# Fitting a nanobody to a patch of aromatic rings and charges

A surface that mixes aromatic rings with charged side chains asks two things of a binder. The rings need close nonpolar contact, while the charges need either partners or access to water. Our target, a putative DNA-binding protein of the MmcQ/YjbR family, poses this problem with exposed tryptophan and tyrosines among lysines, arginine and glutamate.

Target sequence: MSVEEIQNICRQLPTVTEDIKWGHDLVFSVGEKMFCVVGLDQSPTTASFKVRDDEFEEISNSPGFKPAPYVARYKWVLIEDVNKMKKADWEKYLLQSYELVKNKLPLKVRK

Starting nanobody: QVQLVESGGGLVQAGDSLRVSCAGSGFDFDGYIMGWFRQAPGKEREFVASISDGGRANYADSVRGRFTISRDNAESMMYLQMNSLKPEDTAVYYCAAVHPGVEDDTDESEYDYWGQGTQVTVSS

Predicted structure:
């Protein structure tokens, strides 16, 4: 799984914006709220995304995963190597993170 | 150490304008959502305004159209321009910062860093 492949998945979703934040992280957002963060300066490349409340403990304690820094209280996980998850799972989790974040937006910014 | 330091408070007359400032240090200021909250005597602290790391502002209904939040990331400064001040705007004004992963930036309990506050008093 490459950064370009993550970008392609996120860009298929409605109204996604992307930006570099903190000097080195590629951030994908909906309604100006982030739903995926890619650590471009990490070797191997890392990523973080939001998961459901009922799966957070299992996923964040799985090998190659941990609670995401700063945002674990919102049920974000970090994958320590983007190559440790296959494309089908990326498509599932990125769509899920997008929807979880979008559904928490105020109605006036939701699409 | 993270520090948020407010300044520019004072005593003004109703209808006057006042600008308060917040200086941030010890964190990546331009990567954070910045907010203003206020607490009047005997009341709970309430949301006033926030500005995203990308510059999008959000305001409480009670101040919309009168107050303008802005930020200068190069100087690590946030500002609140308060126009048409009313006695009910009298409060201690607090600068706060939160990671942009926050779900509700109007909720004071979500904010990670806080300043000491600056007093604004509006006399009739």
């Amino acid at each position: 799984m490459s950064v370009e492949e993550i970008q392609n998945i996120c860009r298929q979703l409605p109204t996604v914006t992307e930006d570099i934040k903190w000097g080195h992280d590629l951030v994908f957002s909906v309604g100006e709220k982030m739903f995926c963060v890619v650590g471009l300066d990490q070797s191997p490349t890392t990523a973080s995304f939001k998961v459901r409340d009922d799966e957070f403990e299992e996923i964040s304690n799985s090998p190659g995963f941990k609670p995401a820094p700063y945002v674990a209280r919102y049920k974000w996980v970090l994958i320590e190597d983007v190559n440790k998850m296959k494309k089908a799972d990326w498509e599932k989790y990125l769509l899920q993170s997008y929807e979880l974040v979008k559904n928490k937006l105020p109605l006036k910014v939701r699409k | 150490q993270v520090q948020l330091v407010e300044s520019g408070g004072g005593l003004v007359q109703a209808g006057d304008s006042l600008r308060v400032s917040c200086a941030g240090s010890g964190f990546d200021f331009d990567g954070y959502i910045m907010g203003w909250f206020r607490q009047a005597p005997g009341k709970e602290r309430e949301f006033v305004a926030s500005i995203s790391d990308g510059g999008r502002a959000n305001y409480a209904d009670s101040v919309r159209g009168r107050f303008t939040i802005s930020r200068d990331n190069a100087e690590s400064m946030m500002y609140l321009q308060m126009n048409s001040l009313k006695p009910e705007d009298t409060a201690v004004y607090y600068c706060a910062a939160v990671h942009p992963g926050v779900e509700d930036d109007t909720d004071e309990s979500e904010y990670d860093y806080w300043g000491q506050g600056t007093q604004v008093t509006v006399s009739s």

All structures here are modelled, and every effect on binding comes from a calculation rather than an experiment. Numbering runs sequentially along each chain, not by an antibody scheme. Each mutant is built on and compared with the incumbent, the best design so far. Mutations are always in the nanobody, and the residues they contact are the target's.

## 1. P100V

Pro100, in CDR3, rests against the target's Trp22. With valine here, predicted binding is much stronger, and this mutant becomes the incumbent.

Val100 still touches Trp22, while the binder's Asp28 and His99 leave that ring and His99 also leaves Met34. The contacts do not explain the gain, though removing proline may let the loop settle differently.

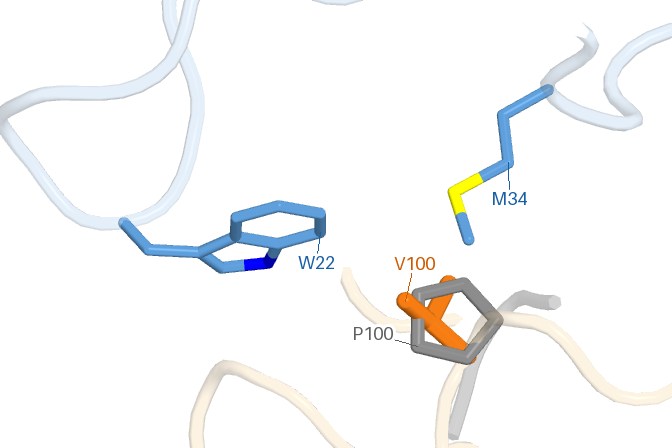
P100V beside Trp22 and Met34, with the old side chain gray, the new one orange and target residues blue. Throughout, dashed lines are the polar contacts of just the one model drawn; the text counts only contacts that most of the models share.

## 2. G31L, Y32V, D53G

In CDR1, Gly31 grazes Trp22 and Tyr32 grazes Tyr70, while Asp53 in CDR2 forms a salt bridge with Lys21. The combination is predicted to be strongly deleterious.

No reliable binding pose emerges. Losing the salt bridge is a plausible cause, but the mutations cannot be separated.

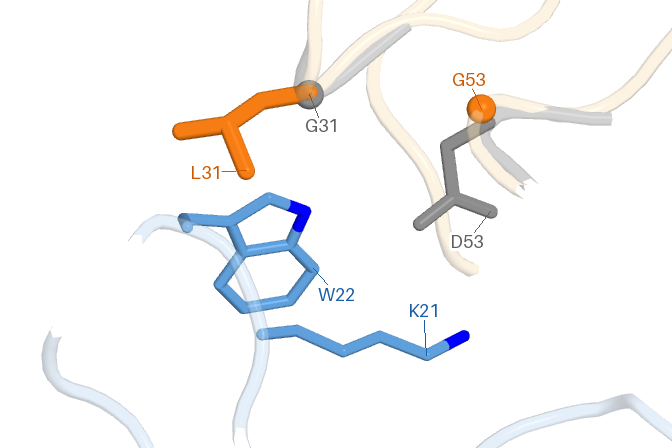
G31L and D53G laid onto the incumbent's pose, with Lys21 and Trp22.

## 3. D30E, I33V, E103L, D112N

Asp30 and Ile33 only brush Trp22 and Lys33, respectively. In CDR3, Glu103 pairs with Lys50 and Lys104 and leans on Tyr74, while Asp112 pairs with Arg73. Predicted binding is far weaker.

The complex cannot be modelled with confidence, perhaps because basic target residues lose their acidic partners.

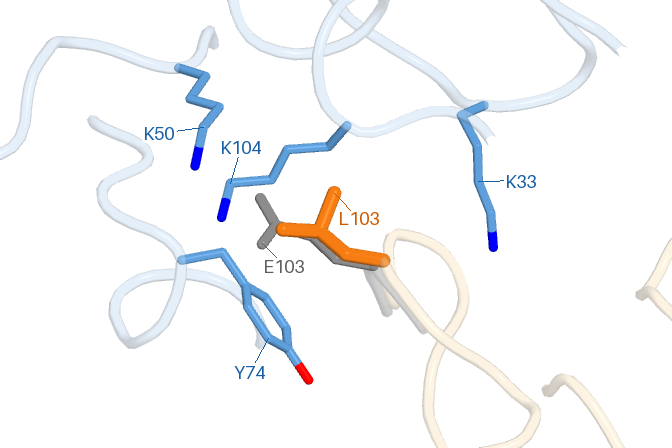
E103L laid onto the incumbent's pose, with Lys50, Tyr74 and Lys104.

## 4. G101A, V102A, E103D

Gly101 lies lightly against Met34, Val71 and Tyr74. Val102 makes a backbone hydrogen bond with Lys33, and Glu103 contacts Lys50, Lys104 and Tyr74. This mutant is expected to be a much weaker binder.

Ala101 meets Val71 and Tyr74, Ala102 keeps the backbone bond, and Asp103 keeps its salt bridges but leaves Tyr74. The binder's His99 shifts from Tyr70 to Val71, and its Glu110 loses a hydrogen bond to Tyr74. The loop may sit less well overall.

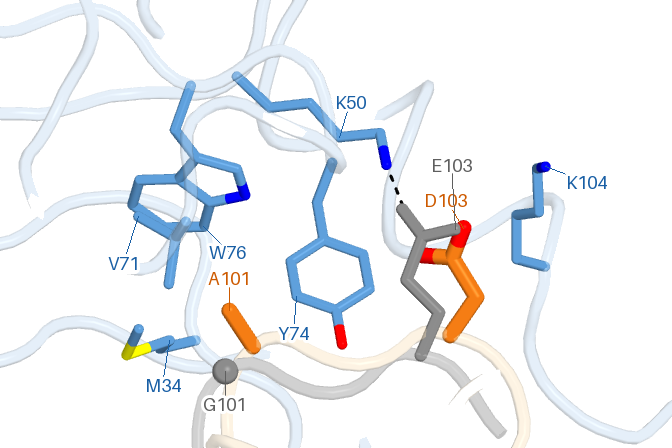
E103D and G101A with Lys50, Val71, Tyr74 and Lys104.

## 5. D30P, R56K, E110P, D112V

Asp30 skims Trp22, and Arg56 pairs with Glu32. Glu110 hydrogen-bonds with Arg73 and Tyr74, and Asp112 pairs with Arg73. These mutations are predicted to destabilize the complex severely.

The pose becomes uncertain. Prolines may distort the loops, and valine cannot balance Arg73's charge.

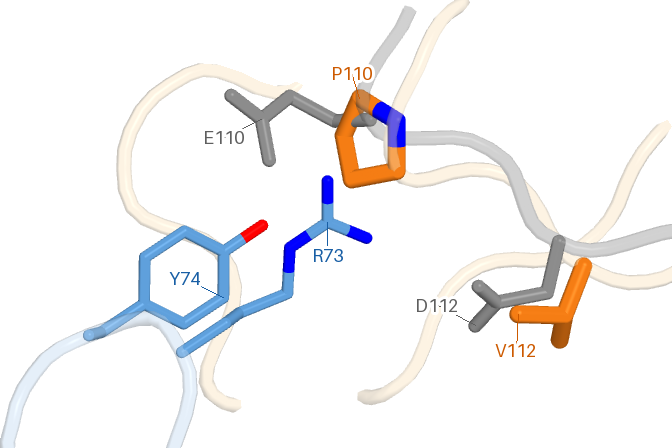
E110P and D112V beside Arg73 and Tyr74.

## 6. D28P, G31Y, H99V, G101A

Asp28 has no steady contact, and His99 sits against Tyr70. Gly31 only grazes Trp22, as Gly101 does Met34, Val71 and Tyr74. Predicted binding is stronger, and all four mutations carry forward.

Pro28 reaches Tyr70, and Tyr31 spans Trp22, Tyr70 and Val71. Val99 nestles against Tyr70, Val71 and Tyr74, with Ala101 also touching Val71 and Tyr74. Together they probably bury the nonpolar patch more fully. G101A was also in mutant 4, a reminder that a group's outcome says little about any one member.

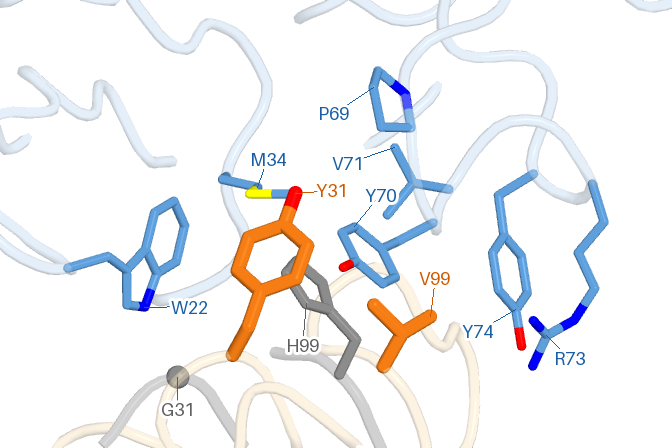
H99V and G31Y among Trp22, Tyr70, Val71 and Tyr74.

## 7. Y32W, R56W, D112E

Tyr32 sits at the fringe of Tyr70, Arg56 pairs with Glu32, and Asp112 pairs with Arg73. The set is predicted to be neutral, so the incumbent stays.

Trp32 remains peripheral, and Trp56 lies against Glu32 without a salt bridge. Glu112 keeps the pairing with Arg73, which the binder's Glu110 now joins. Gains and losses may cancel.

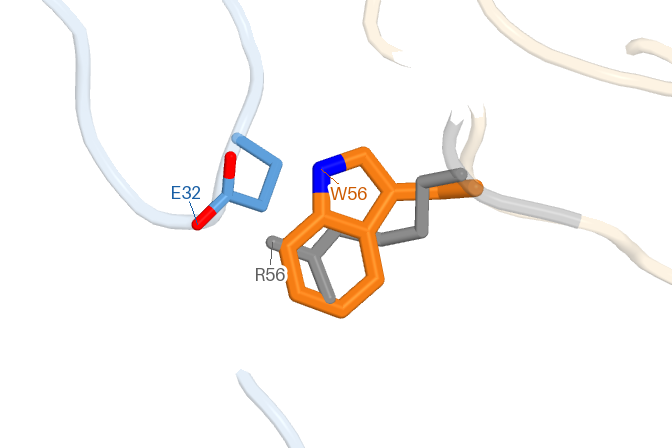
R56W beside the target's Glu32.

## 8. E103D

In the incumbent, Glu103 pairs with Lys50 and rests against Lys104. Shortening it leaves predicted binding about the same, and the mutation is not kept.

Asp103 pairs with Lys104 instead. Either acid can apparently find a lysine here.

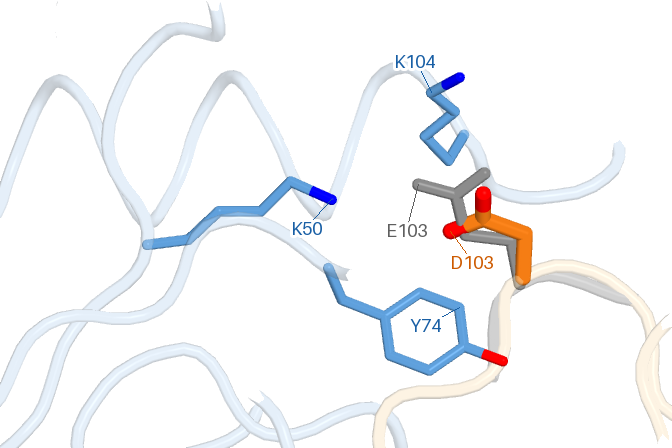
E103D with Lys50, Tyr74 and Lys104.

## 9. D30E, Y31W, Y32F, D53N

Asp30 now lies against Trp22 and makes a backbone hydrogen bond with it. Tyr31 covers Trp22, Tyr70 and Val71, while Tyr32 skims Tyr70. Asp53 pairs with Lys21 and hydrogen-bonds to Trp22. A much weaker binder is expected from this set.

No dependable pose is found. Each substitution looks conservative, but together they alter much of what surrounds Trp22.

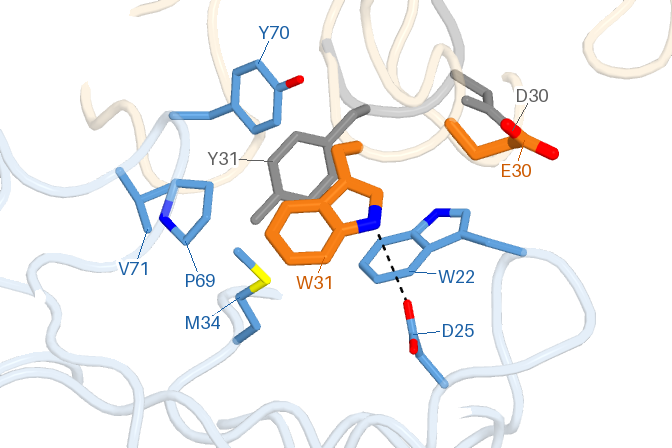
Y31W and D30E with Trp22, Tyr70 and Val71.

## 10. G54S, R56T, E110A

Gly54 has no steady partner, Arg56 pairs with Glu32, and Glu110 hydrogen-bonds with Arg73 and Tyr74. The mutations are predicted to be beneficial, giving a new incumbent.

Ser54 also lacks a steady contact, Thr56 hydrogen-bonds to Glu32, and Ala110 only brushes Arg73 and Tyr74. The contacts offer no clear explanation, though long charged side chains can cost more to immobilize and strip of water than their bonds repay.

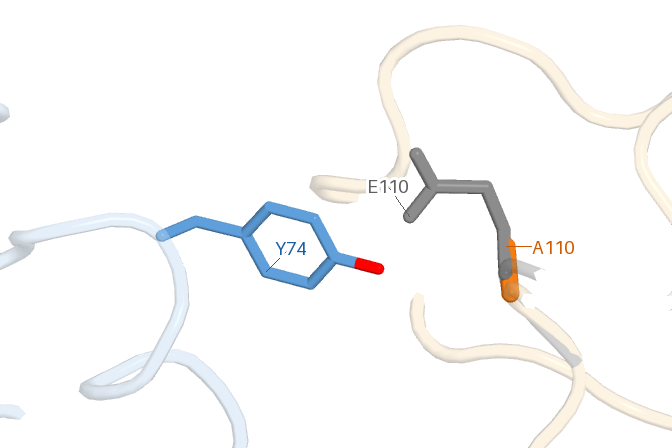
E110A beside Tyr74.

## 11. D53L, T56Y, V99Y, A101W

Asp53 engages Lys21 and Trp22, and Thr56 bonds to Glu32. Val99 and Ala101 both touch Val71 and Tyr74, with Val99 also on Tyr70. Predicted binding is far weaker.

The nanobody has no trustworthy placement. Large rings may crowd CDR3, and leucine cannot pair with Lys21.

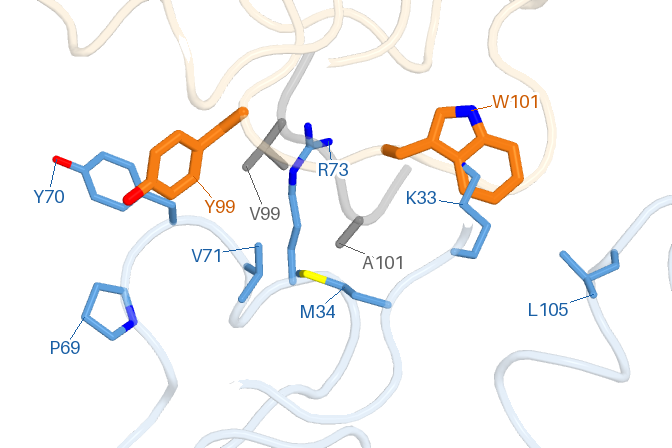
A101W and V99Y laid onto the incumbent's pose, with Met34, Tyr70 and Val71.

## 12. P28L, D53Y, S54T, E103D

Pro28 touches Tyr70, Asp53 holds Lys21 and Trp22, Ser54 has no regular partner, and Glu103 contacts Lys50 and Lys104. The set is predicted to destabilize the complex greatly.

The pose is again unresolved. E103D alone was neutral on the previous incumbent, so suspicion falls on the others, especially the lost charge at position 53.

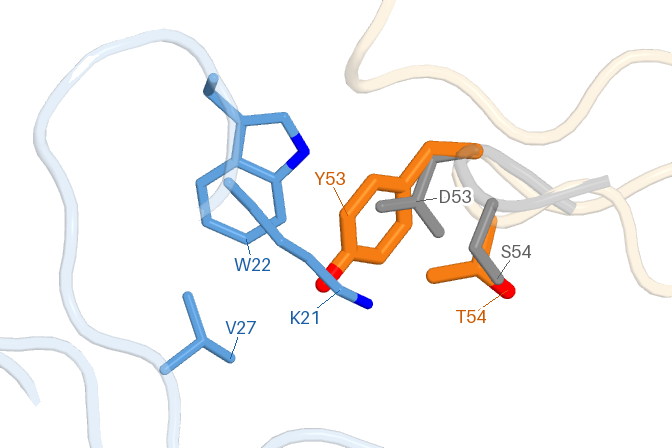
D53Y and S54T laid onto the incumbent's pose, with Lys21 and Trp22.

## 13. V99W

Val99 fits against Tyr70, Val71 and Tyr74. Tryptophan here is predicted to be highly deleterious.

This mutation alone leaves no convincing pose. The space probably suits a compact side chain, consistent with mutant 11, which put tyrosine here.

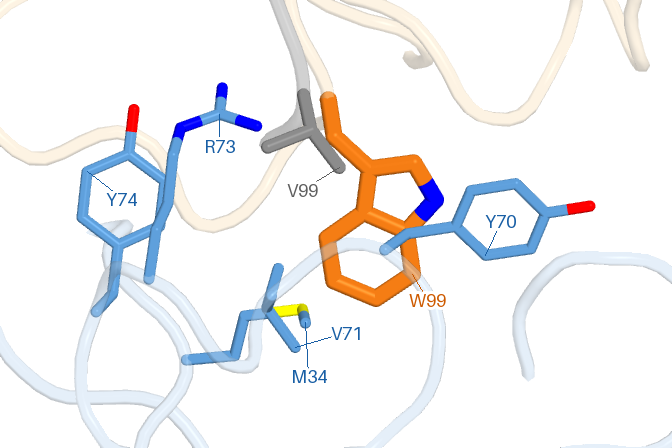
V99W among Tyr70, Val71 and Tyr74.

## 14. D53N

Asp53 makes its salt bridge to Lys21 and hydrogen bond to Trp22. With asparagine, predicted binding is much weaker.

Asn53 makes neither and only grazes Lys21, while the binder's Val100 loses Trp22. Because the amide is nearly the same size as the acid, the carboxylate itself seems to matter. That fits every earlier mutant that replaced Asp53.

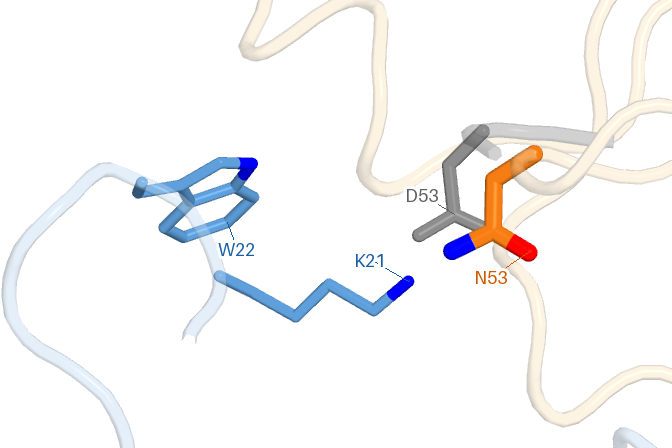
D53N beside Lys21 and Trp22.

## 15. Y31R

Tyr31 spans Trp22, Tyr70 and Val71. The arginine mutant is expected to be a far weaker binder.

Arg31 stays on Trp22 and gains a salt bridge to Asp25, but gives up Tyr70 and Val71. The new ion pair apparently cannot replace that nonpolar contact.

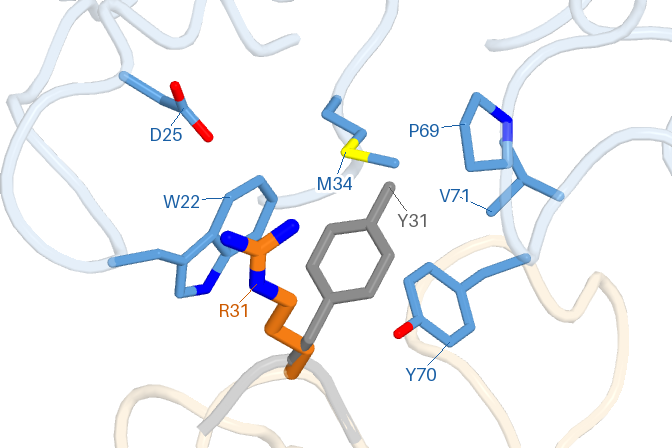
Y31R with Trp22, Asp25, Tyr70 and Val71.

## 16. D30E

Asp30 lies against Trp22 and shares a backbone hydrogen bond with it. Lengthening the side chain makes predicted binding weaker.

Glu30 keeps both interactions, so the contacts leave the loss unexplained. The extra flexibility may carry a cost.

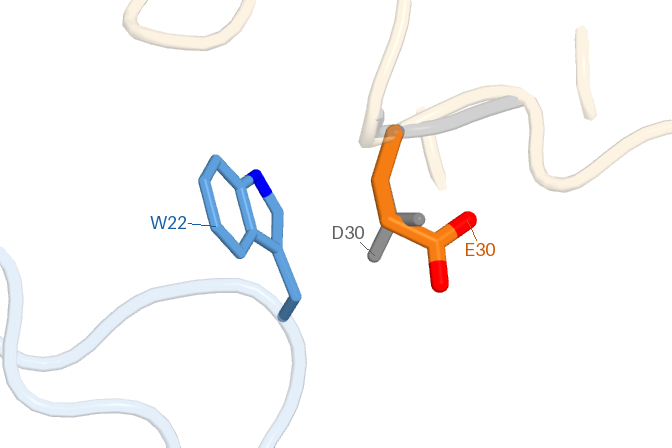
D30E beside Trp22.

## 17. D30L

The same aspartate, set against Trp22, becomes leucine. This is predicted to be strongly deleterious.

The backbone bond survives, but Leu30 does not pack against the ring. A nonpolar side chain does not automatically benefit from an aromatic neighbor.

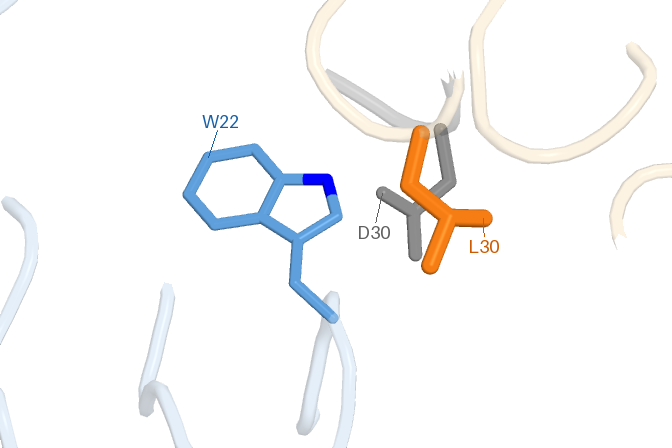
D30L beside Trp22.

## 18. D30I

Isoleucine takes Asp30's place next to Trp22. The swap is predicted to destabilize the complex substantially.

Ile30 keeps both the packing and the backbone bond, but the binder's Tyr31 loses Val71. Since glutamate costs less than either hydrophobic residue, the position seems to prefer an acid, ideally a short one.

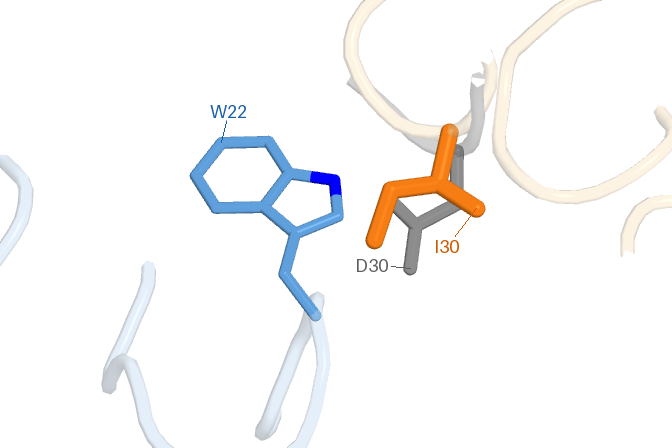
D30I beside Trp22.

## 19. D30E, Y31V, D53N, S54Y

Asp30, Tyr31 and Asp53 all touch Trp22. Tyr31 also reaches Tyr70 and Val71, Asp53 pairs with Lys21, and Ser54 has no steady contact. Predicted binding is much weaker.

No credible pose remains. D30E and D53N were each unfavorable alone, and valine is probably too short to cover what Tyr31 does.

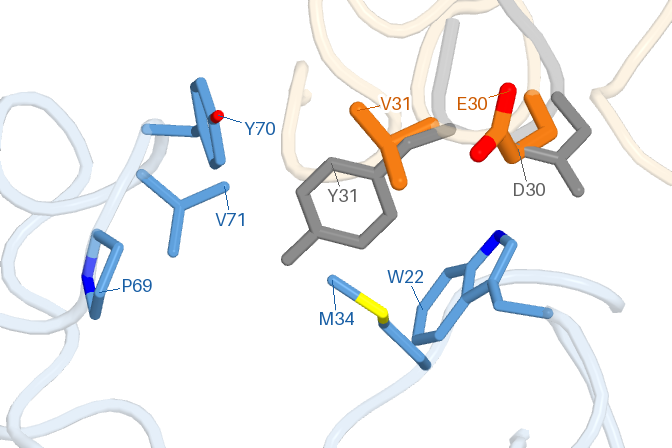
Y31V and D30E with Trp22, Tyr70 and Val71.

## What this target wants

The best design is mutant 10, which carries D28P, G31Y, G54S, R56T, H99V, P100V, G101A and E110A. Its interface is modelled with confidence, and its predicted binding is far stronger than the starting nanobody's.

Final nanobody: QVQLVESGGGLVQAGDSLRVSCAGSGFPFDYYIMGWFRQAPGKEREFVASISDSGTANYADSVRGRFTISRDNAESMMYLQMNSLKPEDTAVYYCAAVVVAVEDDTDESAYDYWGQGTQVTVSS

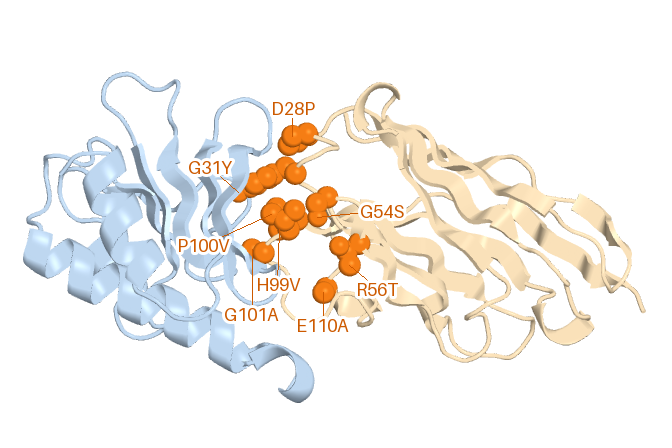
The final complex, with the target pale blue, the binder pale orange and the side chains that differ from the start as orange spheres.

The predictions favor close nonpolar cover for the target's Trp22, Met34, Tyr70, Val71 and Tyr74. The binder supplies it with a tyrosine at 31 and compact residues around it: Pro28, Val99, Val100 and Ala101. Its Val102 adds packing on Tyr74 and a backbone hydrogen bond with Lys33.

Around that patch, they favor well-placed acids on the binder: aspartate at 53 for Lys21 and Trp22, and aspartate at 30 beside Trp22. Either acid appears to serve at 103, facing Lys50 and Lys104, and probably at 112, facing Arg73. Positions 56 and 110 can do without a charge.

The changes to avoid, by these predictions, are neutralizing Asp53, lengthening Asp30 or making it hydrophobic, putting a bulky ring at 99, and trading Tyr31's broad contact for a salt bridge.